# A minibinder against the NUDIX hydrolase YjhB

The starting design was an 82-residue minibinder that laid its first strand along an exposed strand of the target, the ADP-ribose pyrophosphatase YjhB from Apibacter. All structures and outcomes here came from computational prediction and may not reflect real binding.

Target: MEKIKNLNVRVYGLLVKDNSLMFLNEMYAGKQLLKLPGGGLELGEGTLDTLKREFKEELNLEVTIQEHFYTQDFFLKSKLTPDSQLLTVYYKVDCNNFSNLQIIEKSIHEVVWIPLDKINIDTITLPVDKIVLKKLLKKTPRYLE

Starting design: MLTEEERRARLEEAFDEARAIARAHGFSSQREYSPDINIIKLTYSKDGRQFKFRINLDEQPDPDAFRADLRAKLEAKLAAQQ

This is the structural model for those sequences.
Amino acid sequence: MEKIKNLNVRVYGLLVKDNSLMFLNEMYAGKQLLKLPGGGLELGEGTLDTLKREFKEELNLEVTIQEHFYTQDFFLKSKLTPDSQLLTVYYKVDCNNFSNLQIIEKSIHEVVWIPLDKINIDTITLPVDKIVLKKLLKKTPRYLE
Amino acid sequence: MLTEEERRARLEEAFDEARAIARAHGFSSQREYSPDINIIKLTYSKDGRQFKFRINLDEQPDPDAFRADLRAKLEAKLAAQQ
Repeated sequence: MEKIKNLNVRVYGLLVKDNSLMFLNEMYAGKQLLKLPGGGLELGEGTLDTLKREFKEELNLEVTIQEHFYTQDFFLKSKLTPDSQLLTVYYKVDCNNFSNLQIIEKSIHEVVWIPLDKINIDTITLPVDKIVLKKLLKKTPRYLE
Repeated sequence: MLTEEERRARLEEAFDEARAIARAHGFSSQREYSPDINIIKLTYSKDGRQFKFRINLDEQPDPDAFRADLRAKLEAKLAAQQ
């Protein structure tokens, strides 16, 4: 087995608009890959900085971070870089102005909005995204004070 | 005769072409899919400007005709932006 030599931290945003969740469509190896927006943490920044930077860099969107949602708590080996492990962190985010949405990242073909009650988890490729979406869609009640 | 799977794949090729044309003009693409009624809503946006198409997938039995129609409508909208 390959020894793990690197740790990659990735941060993703759950952005809901009009009861639909934002996904990004990226074509990879002839297949459509639905991903949540986000990306890799860079040295010198925190997870919130990462997420704000990625939304700006990929989509030209200014987002506000609402709350932490999920941190992956199990070992995950990267399939793309076999000597790397992943740590993924998910936040709920809001955006109050979509008029400036611009897809800047060339690998992103389109933004895909899927109504929360119509998300088919079986079509989601990335394993941690499936876990997060199952948790999100269970509709755990929030206690209002 | 195309299967439903082949028809849907051909419709996705039409969406891919439209997206590429829009992107060449600086427009970013968004879609919203309503699987209950088989509707796709397409939004193309640039610098706060946007235009939209509503596509009933059940009304597109001929993907080649759809592809030509979508392209023509998109190009007309893009020309109106100049």

The binder's Ser29 and Arg31 made backbone hydrogen bonds with the target's Val111 and Trp113. Arg19, on the binder's first helix, joined Arg31 in pairing with the target's Glu110, while binder loops reached the target's Ser99 and Lys118. Every swap below was made in the binder, on the running best. Residues numbered 99 and above belong to the target, and the rest to the binder unless stated otherwise.

## The helices

The first variant changed leucine 70 to phenylalanine, at a second-helix position with no steady target contact. With this swap, binding was predicted to be better, and the variant became the running best. Phe70 made no lasting contact either, so the larger ring may have helped the binder's own packing.

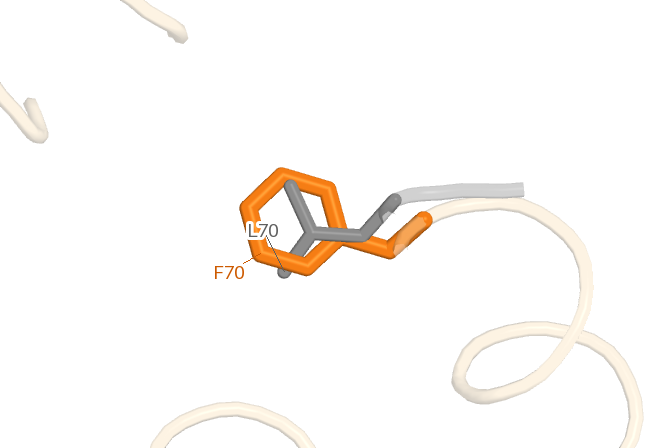
Leucine 70 to phenylalanine, with no target residue near enough to draw; close-ups show old side chains in gray, new ones in orange and target residues in blue. Dashes in these pictures mark polar contacts in a single prediction; the text follows the consensus of the predictions, so the two can differ.

Arginine 19 to leucine replaced a side chain that hydrogen-bonded to His109, formed a salt bridge with Glu110 and lay against both. The predicted hold on the target was looser. Leu19 still touched both residues, but its hydrocarbon side chain could supply neither polar interaction, which probably explained the loss.

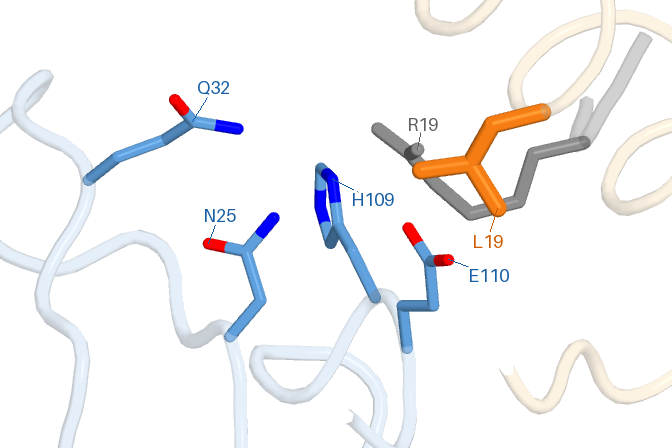
Arginine 19 to leucine, near the target's His109 and Glu110.

## The first strand and its surroundings

One variant combined serine 28 to leucine with serine 29 to isoleucine. Ser28 had nestled against Gln102 and Ile103, hydrogen-bonding to the latter's backbone, and Ser29 had paired with Val111. The prediction placed it far below the running best, with no reliable binding arrangement. Both hydroxyls were gone, but the blame could not be divided between the swaps.

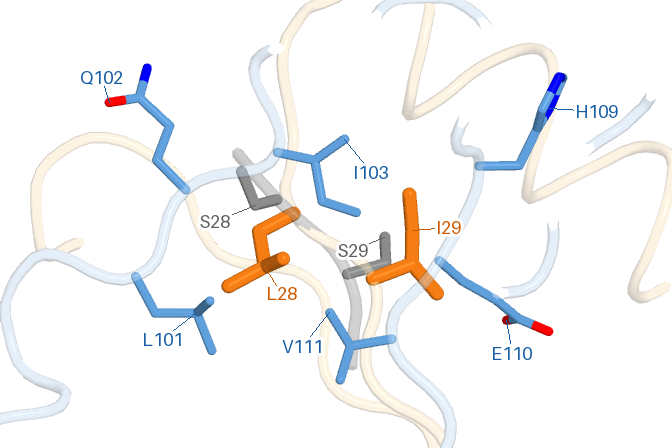
Serine 28 to leucine and serine 29 to isoleucine, near the target's Gln102, Ile103 and Val111.

Glutamine 30 to histidine altered a residue that rested on Leu101 and Val111 and hydrogen-bonded to Trp113. Binding was expected to be much poorer, and the binder could not be placed with confidence. A rigid ring may have been unable to reproduce the reach and bonding geometry of glutamine's amide.

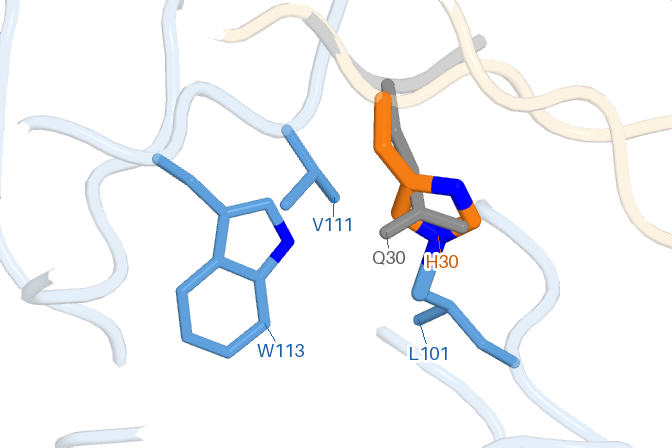
Glutamine 30 to histidine, among the target's Leu101, Val111 and Trp113.

Serine 28 to glutamine, made alone, lengthened the side chain that bonded to the Ile103 backbone. The modelled grip was far looser, and no trustworthy complex emerged. Glutamine can donate a hydrogen bond, but its donor probably sat too far out to stand in for serine's.

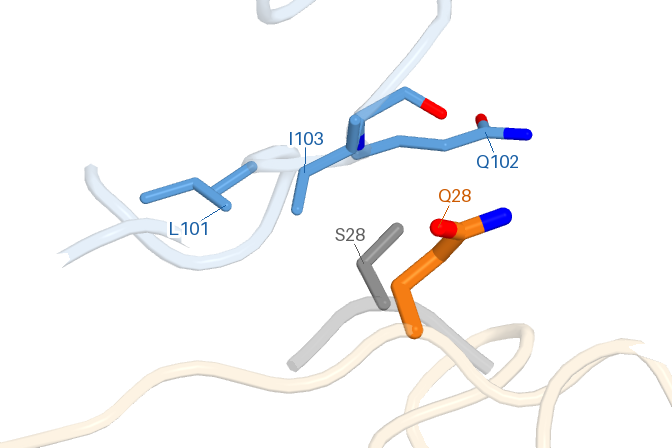
Serine 28 to glutamine, beside the target's Leu101, Gln102 and Ile103.

Arginine 19 to glutamine came with arginine 31 to tryptophan. Both arginines had formed salt bridges with Glu110, and Arg31 had also touched Val112. This variant fell far below the running best in predicted binding, and its position on the target was uncertain. Leaving Glu110 without either positive partner was a plausible cause, though tryptophan's bulk could also have mattered.

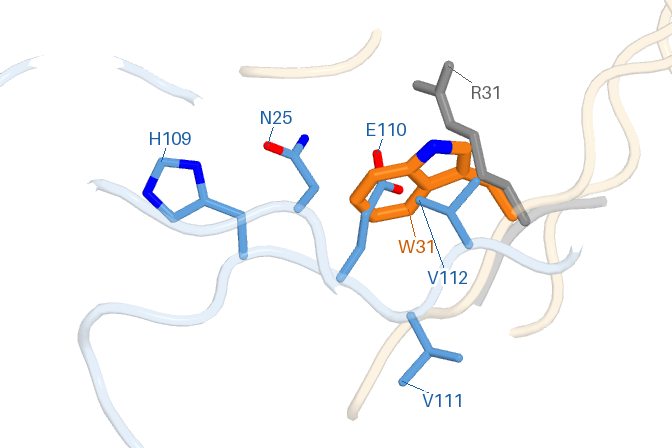
Arginine 31 to tryptophan, with the variant overlaid on the earlier design's pose, near the target's Glu110, Val111 and Val112.

Serine 28 to aspartate put a negative charge in place of the hydroxyl that bonded to Ile103. Binding was predicted to be much poorer, with no dependable placement. Aspartate is short, but normally only accepts hydrogen bonds, so it may have been a poor match if serine was donating to a backbone carbonyl.

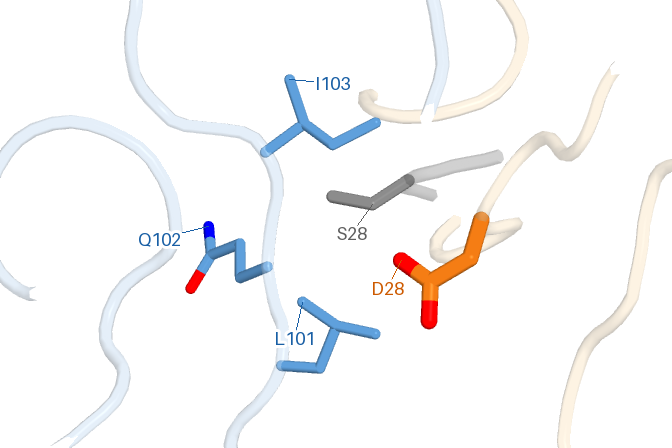
Serine 28 to aspartate, beside the target's Leu101, Gln102 and Ile103.

Glutamine 30 to arginine was paired with arginine 31 to lysine, changing the contacts with Leu101, Val111 and Trp113 on one face of the strand and with Glu110 on the other. The computed hold was far looser, and the docking was unresolved. Lysine preserved the charge at 31, whereas arginine brought a new charge against hydrophobic residues, making position 30 the likelier suspect.

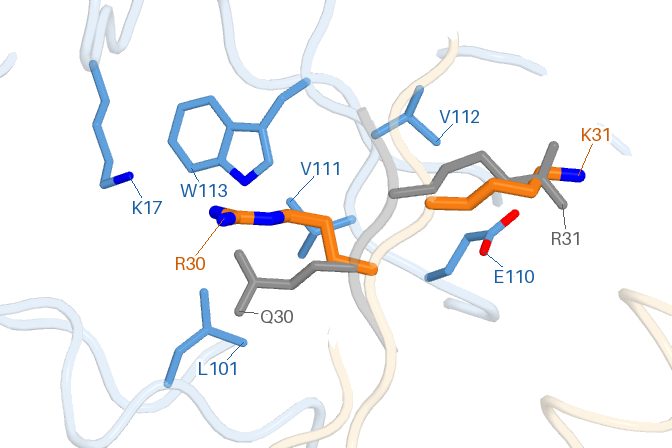
Glutamine 30 to arginine and arginine 31 to lysine, overlaid on the earlier design's pose, near the target's Leu101, Glu110, Val111 and Trp113.

## The loops and the first helix

Aspartate 16 to glutamate accompanied glycine 48 to valine. Asp16 had only grazed the target's Gln32, while Gly48 had made a backbone hydrogen bond with Ser99. The pair was modelled far below the running best and yielded no convincing complex. Valine may have distorted a loop that relied on glycine's flexibility, although neither swap was tested separately.

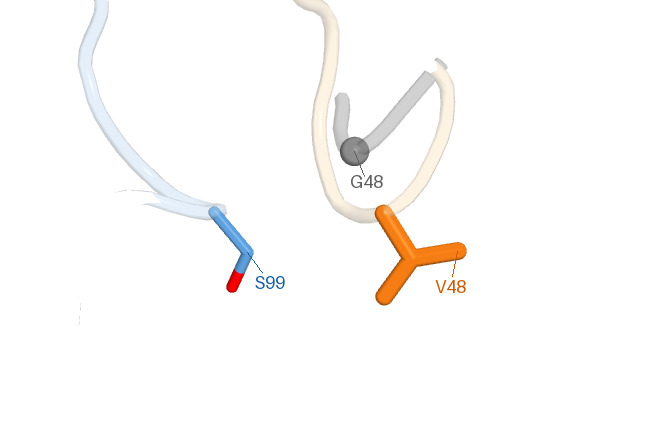
Glycine 48 to valine, next to the target's Ser99.

Phenylalanine 15 to methionine changed a first-helix residue with no lasting target contact. Binding was expected to be better, and this became the running best, retaining Phe70. Met15 also stayed off the target, but Arg19 gained a hydrogen bond to the His109 backbone, and Ser29 now touched and hydrogen-bonded to Glu110. The flexible methionine perhaps let the helix and strand settle differently.

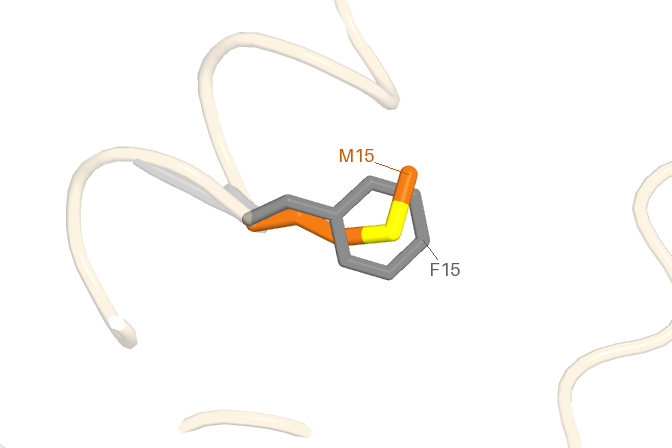
Phenylalanine 15 to methionine, with no target residue close enough to show.

Arginine 23 to isoleucine replaced a first-helix side chain that lay on Ile103 and hydrogen-bonded to the backbones of Glu105 and Ile108. The predicted hold was much looser. Ile23 touched His109 instead, and Arg19 lost its bond to that residue's backbone. The missing hydrogen bonds may have contributed, as may isoleucine's branching near the backbone, which is awkward in a helix.

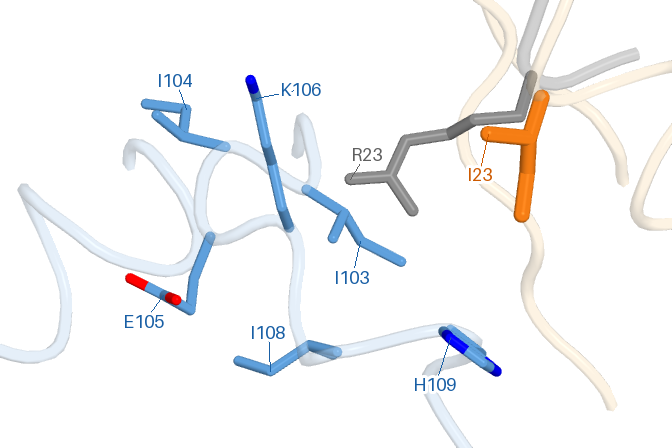
Arginine 23 to isoleucine, near the target's Ile103, Glu105, Ile108 and His109.

Proline 35 to alanine and isoleucine 37 to proline together moved a proline along the loop after the first strand. Pro35 had leaned on Lys118, and Ile37 had had no steady contact. Predicted binding rose above the running best, so both swaps were carried forward with Met15 and Phe70.

Ala35 merely brushed Lys118 and Pro37 stayed clear of the target, but Tyr33 now rested on Val112. The recently gained contacts of Arg19 and Ser29 disappeared. A reshaped loop may have seated the strand's end better, though neither swap could be credited alone.

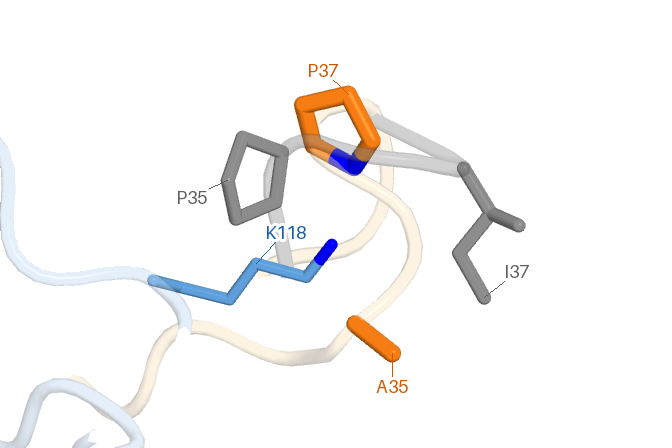
Proline 35 to alanine and isoleucine 37 to proline, with the old binder overlaid on the new pose, near the target's Lys118.

## Along the paired strands

Serine 28 to tryptophan was combined with alanine 35 to tyrosine, at the Ile103 hydrogen bond and the light Lys118 contact respectively. Binding was predicted to be poorer. Trp28 spread over Leu101, Gln102 and Ile103 without the hydrogen bond, and Gln30 lost touch with Leu101. Tyr35 only skimmed Pro115 and Lys118. A large ring could thus be accommodated at 28, but the added surface apparently did not repay what the variant lost.

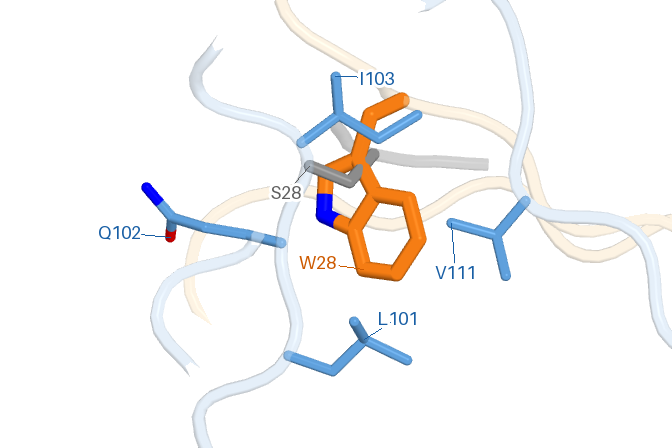
Serine 28 to tryptophan, against the target's Leu101, Gln102 and Ile103.

Arginine 31 to methionine changed a residue that formed a salt bridge with Glu110 and paired through its backbone with Val111 and Trp113. The modelled hold was looser. Met31 kept the strand pairing and lay against Glu110, and Ser29 gained a hydrogen bond to that glutamate. The missing positive charge was the likely cost.

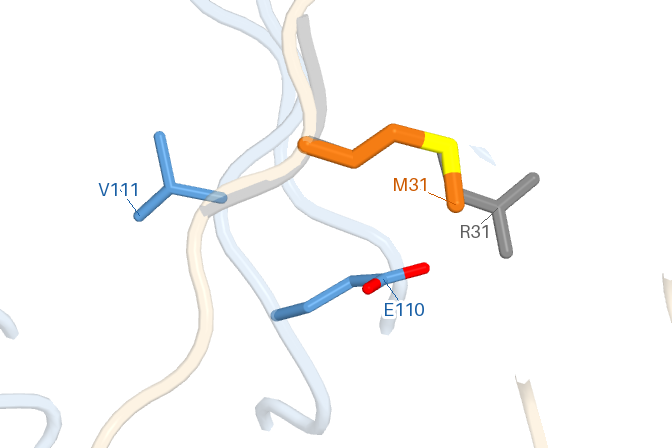
Arginine 31 to methionine, beside the target's Glu110 and Val111.

Serine 28 to threonine added a methyl group to the residue tucked against Gln102 and Ile103. The prediction put it level with the running best, which stayed unchanged. Thr28 kept those contacts and the hydrogen bond to the Ile103 backbone, suggesting that a hydroxyl close to the main chain was what this site favored.

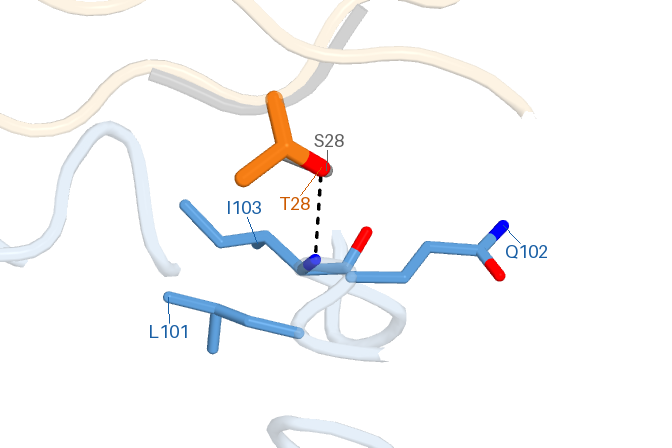
Serine 28 to threonine, beside the target's Leu101, Gln102 and Ile103.

Serine 29 to valine changed a residue whose only steady contact was its backbone bond to Val111. Binding was expected to be much poorer. Val29 kept that bond and pressed against Glu110, while Arg19 lost its salt bridge there and hydrogen-bonded to His109. Tyr33 also shifted from Val112 to Pro115. A branched, nonpolar group probably crowded the charge pairing, which could also have affected the earlier isoleucine variant.

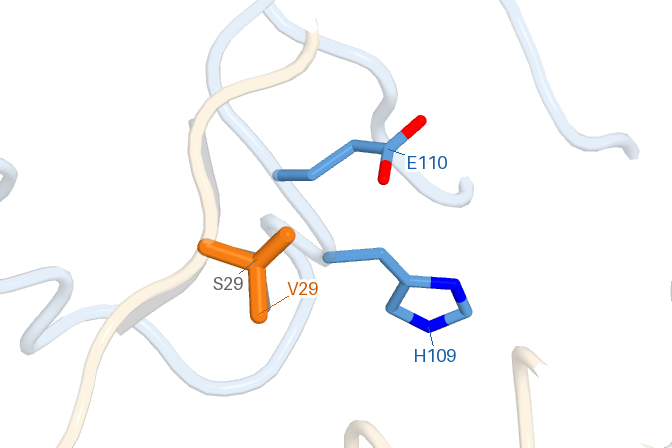
Serine 29 to valine, near the target's His109 and Glu110.

## Around the target's His109 and Glu110

Arginine 23 to leucine came with alanine 35 to glutamine. In the running best, Arg23 touched Ile103 and bonded to the Ile108 backbone, and Ala35 hardly reached Lys118. The predicted hold was neither tighter nor looser, and the swaps were not kept. Leu23 rested on His109, Gln35 hydrogen-bonded to Asp117 and, through a backbone contact, to Lys118, and Ser29 engaged Glu110. These gains may have offset the loss of arginine, or leucine may simply have suited the helix better than isoleucine.

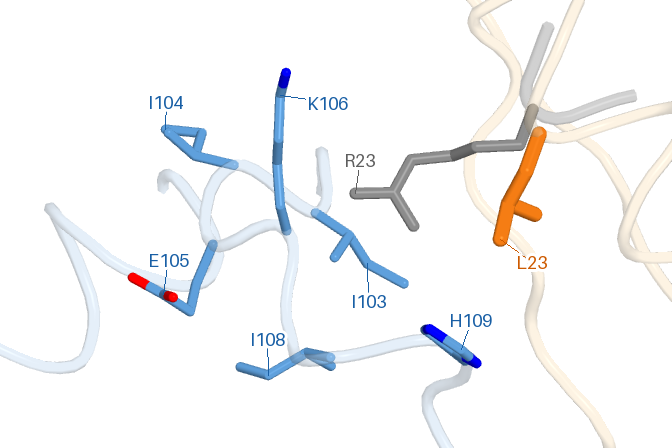
Arginine 23 to leucine, near the target's Ile103, Ile108 and His109.

Arginine 23 to methionine was joined by glutamate 32 to lysine, altering the contacts with Ile103 and Ile108 and a strand residue that lay on Trp113. The variant was computed to be level with the running best and was not adopted. Met23 touched His109 and Lys32 stayed on Trp113. Ser29 bonded to Glu110, but the like-charged Asp16 also came close to it. Arg23's hydrogen bonding therefore seemed dispensable, at least in these combinations.

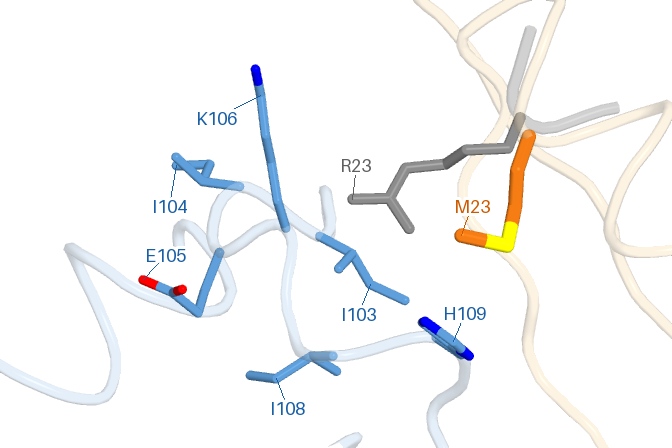
Arginine 23 to methionine, near the target's Ile103, Ile108 and His109.

Arginine 31 to lysine, this time alone, changed the strand's salt-bridge partner for Glu110. Binding was predicted to be comparable, and the running best stood. Lys31 preserved both the salt bridge and the strand pairing, while Ser29 and Asp16 again approached Glu110. Set beside methionine, this suggested that charge mattered more than arginine's shape, and it pointed further toward Arg30 as the trouble in the earlier pair.

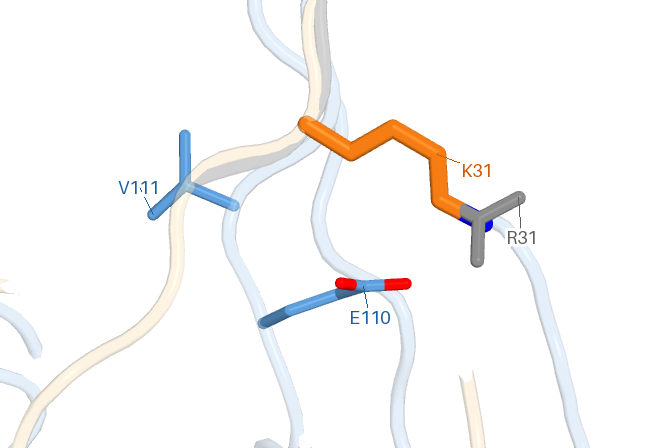
Arginine 31 to lysine, beside the target's Glu110 and Val111.

## What the target wants from a binder

The best design overall carried phenylalanine 15 to methionine, proline 35 to alanine, isoleucine 37 to proline and leucine 70 to phenylalanine. It was predicted to bind far better than the start, with a confidently modelled interface.

Final design: MLTEEERRARLEEAMDEARAIARAHGFSSQREYSADPNIIKLTYSKDGRQFKFRINLDEQPDPDAFRADFRAKLEAKLAAQQ

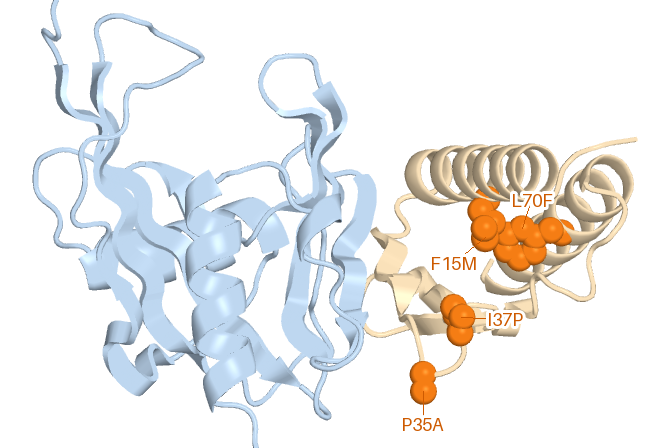
The whole final complex, with the target in pale blue, the binder in pale orange and the side chains that differ from the start as orange spheres.

The predictions favored a binder strand paired with the target's Val111 and Trp113, with Tyr33 extending the pairing and covering Val112. Along that strand, they favored serine or threonine at 28 for the Ile103 backbone, a small serine at 29, and glutamine at 30 against Leu101, Val111 and Trp113. The target's Glu110 was best served by positive partners, arginine at 19 and arginine or lysine at 31. Position 23 accepted leucine or methionine alongside other swaps.

The predictions argued against removing those charges, losing the hydroxyl at 28, branched hydrophobic residues at 29, histidine or probably arginine at 30, isoleucine at 23, and possibly replacing Gly48. Every predicted gain came from swaps at the edge of the interface or away from it, with the central side chains left in place.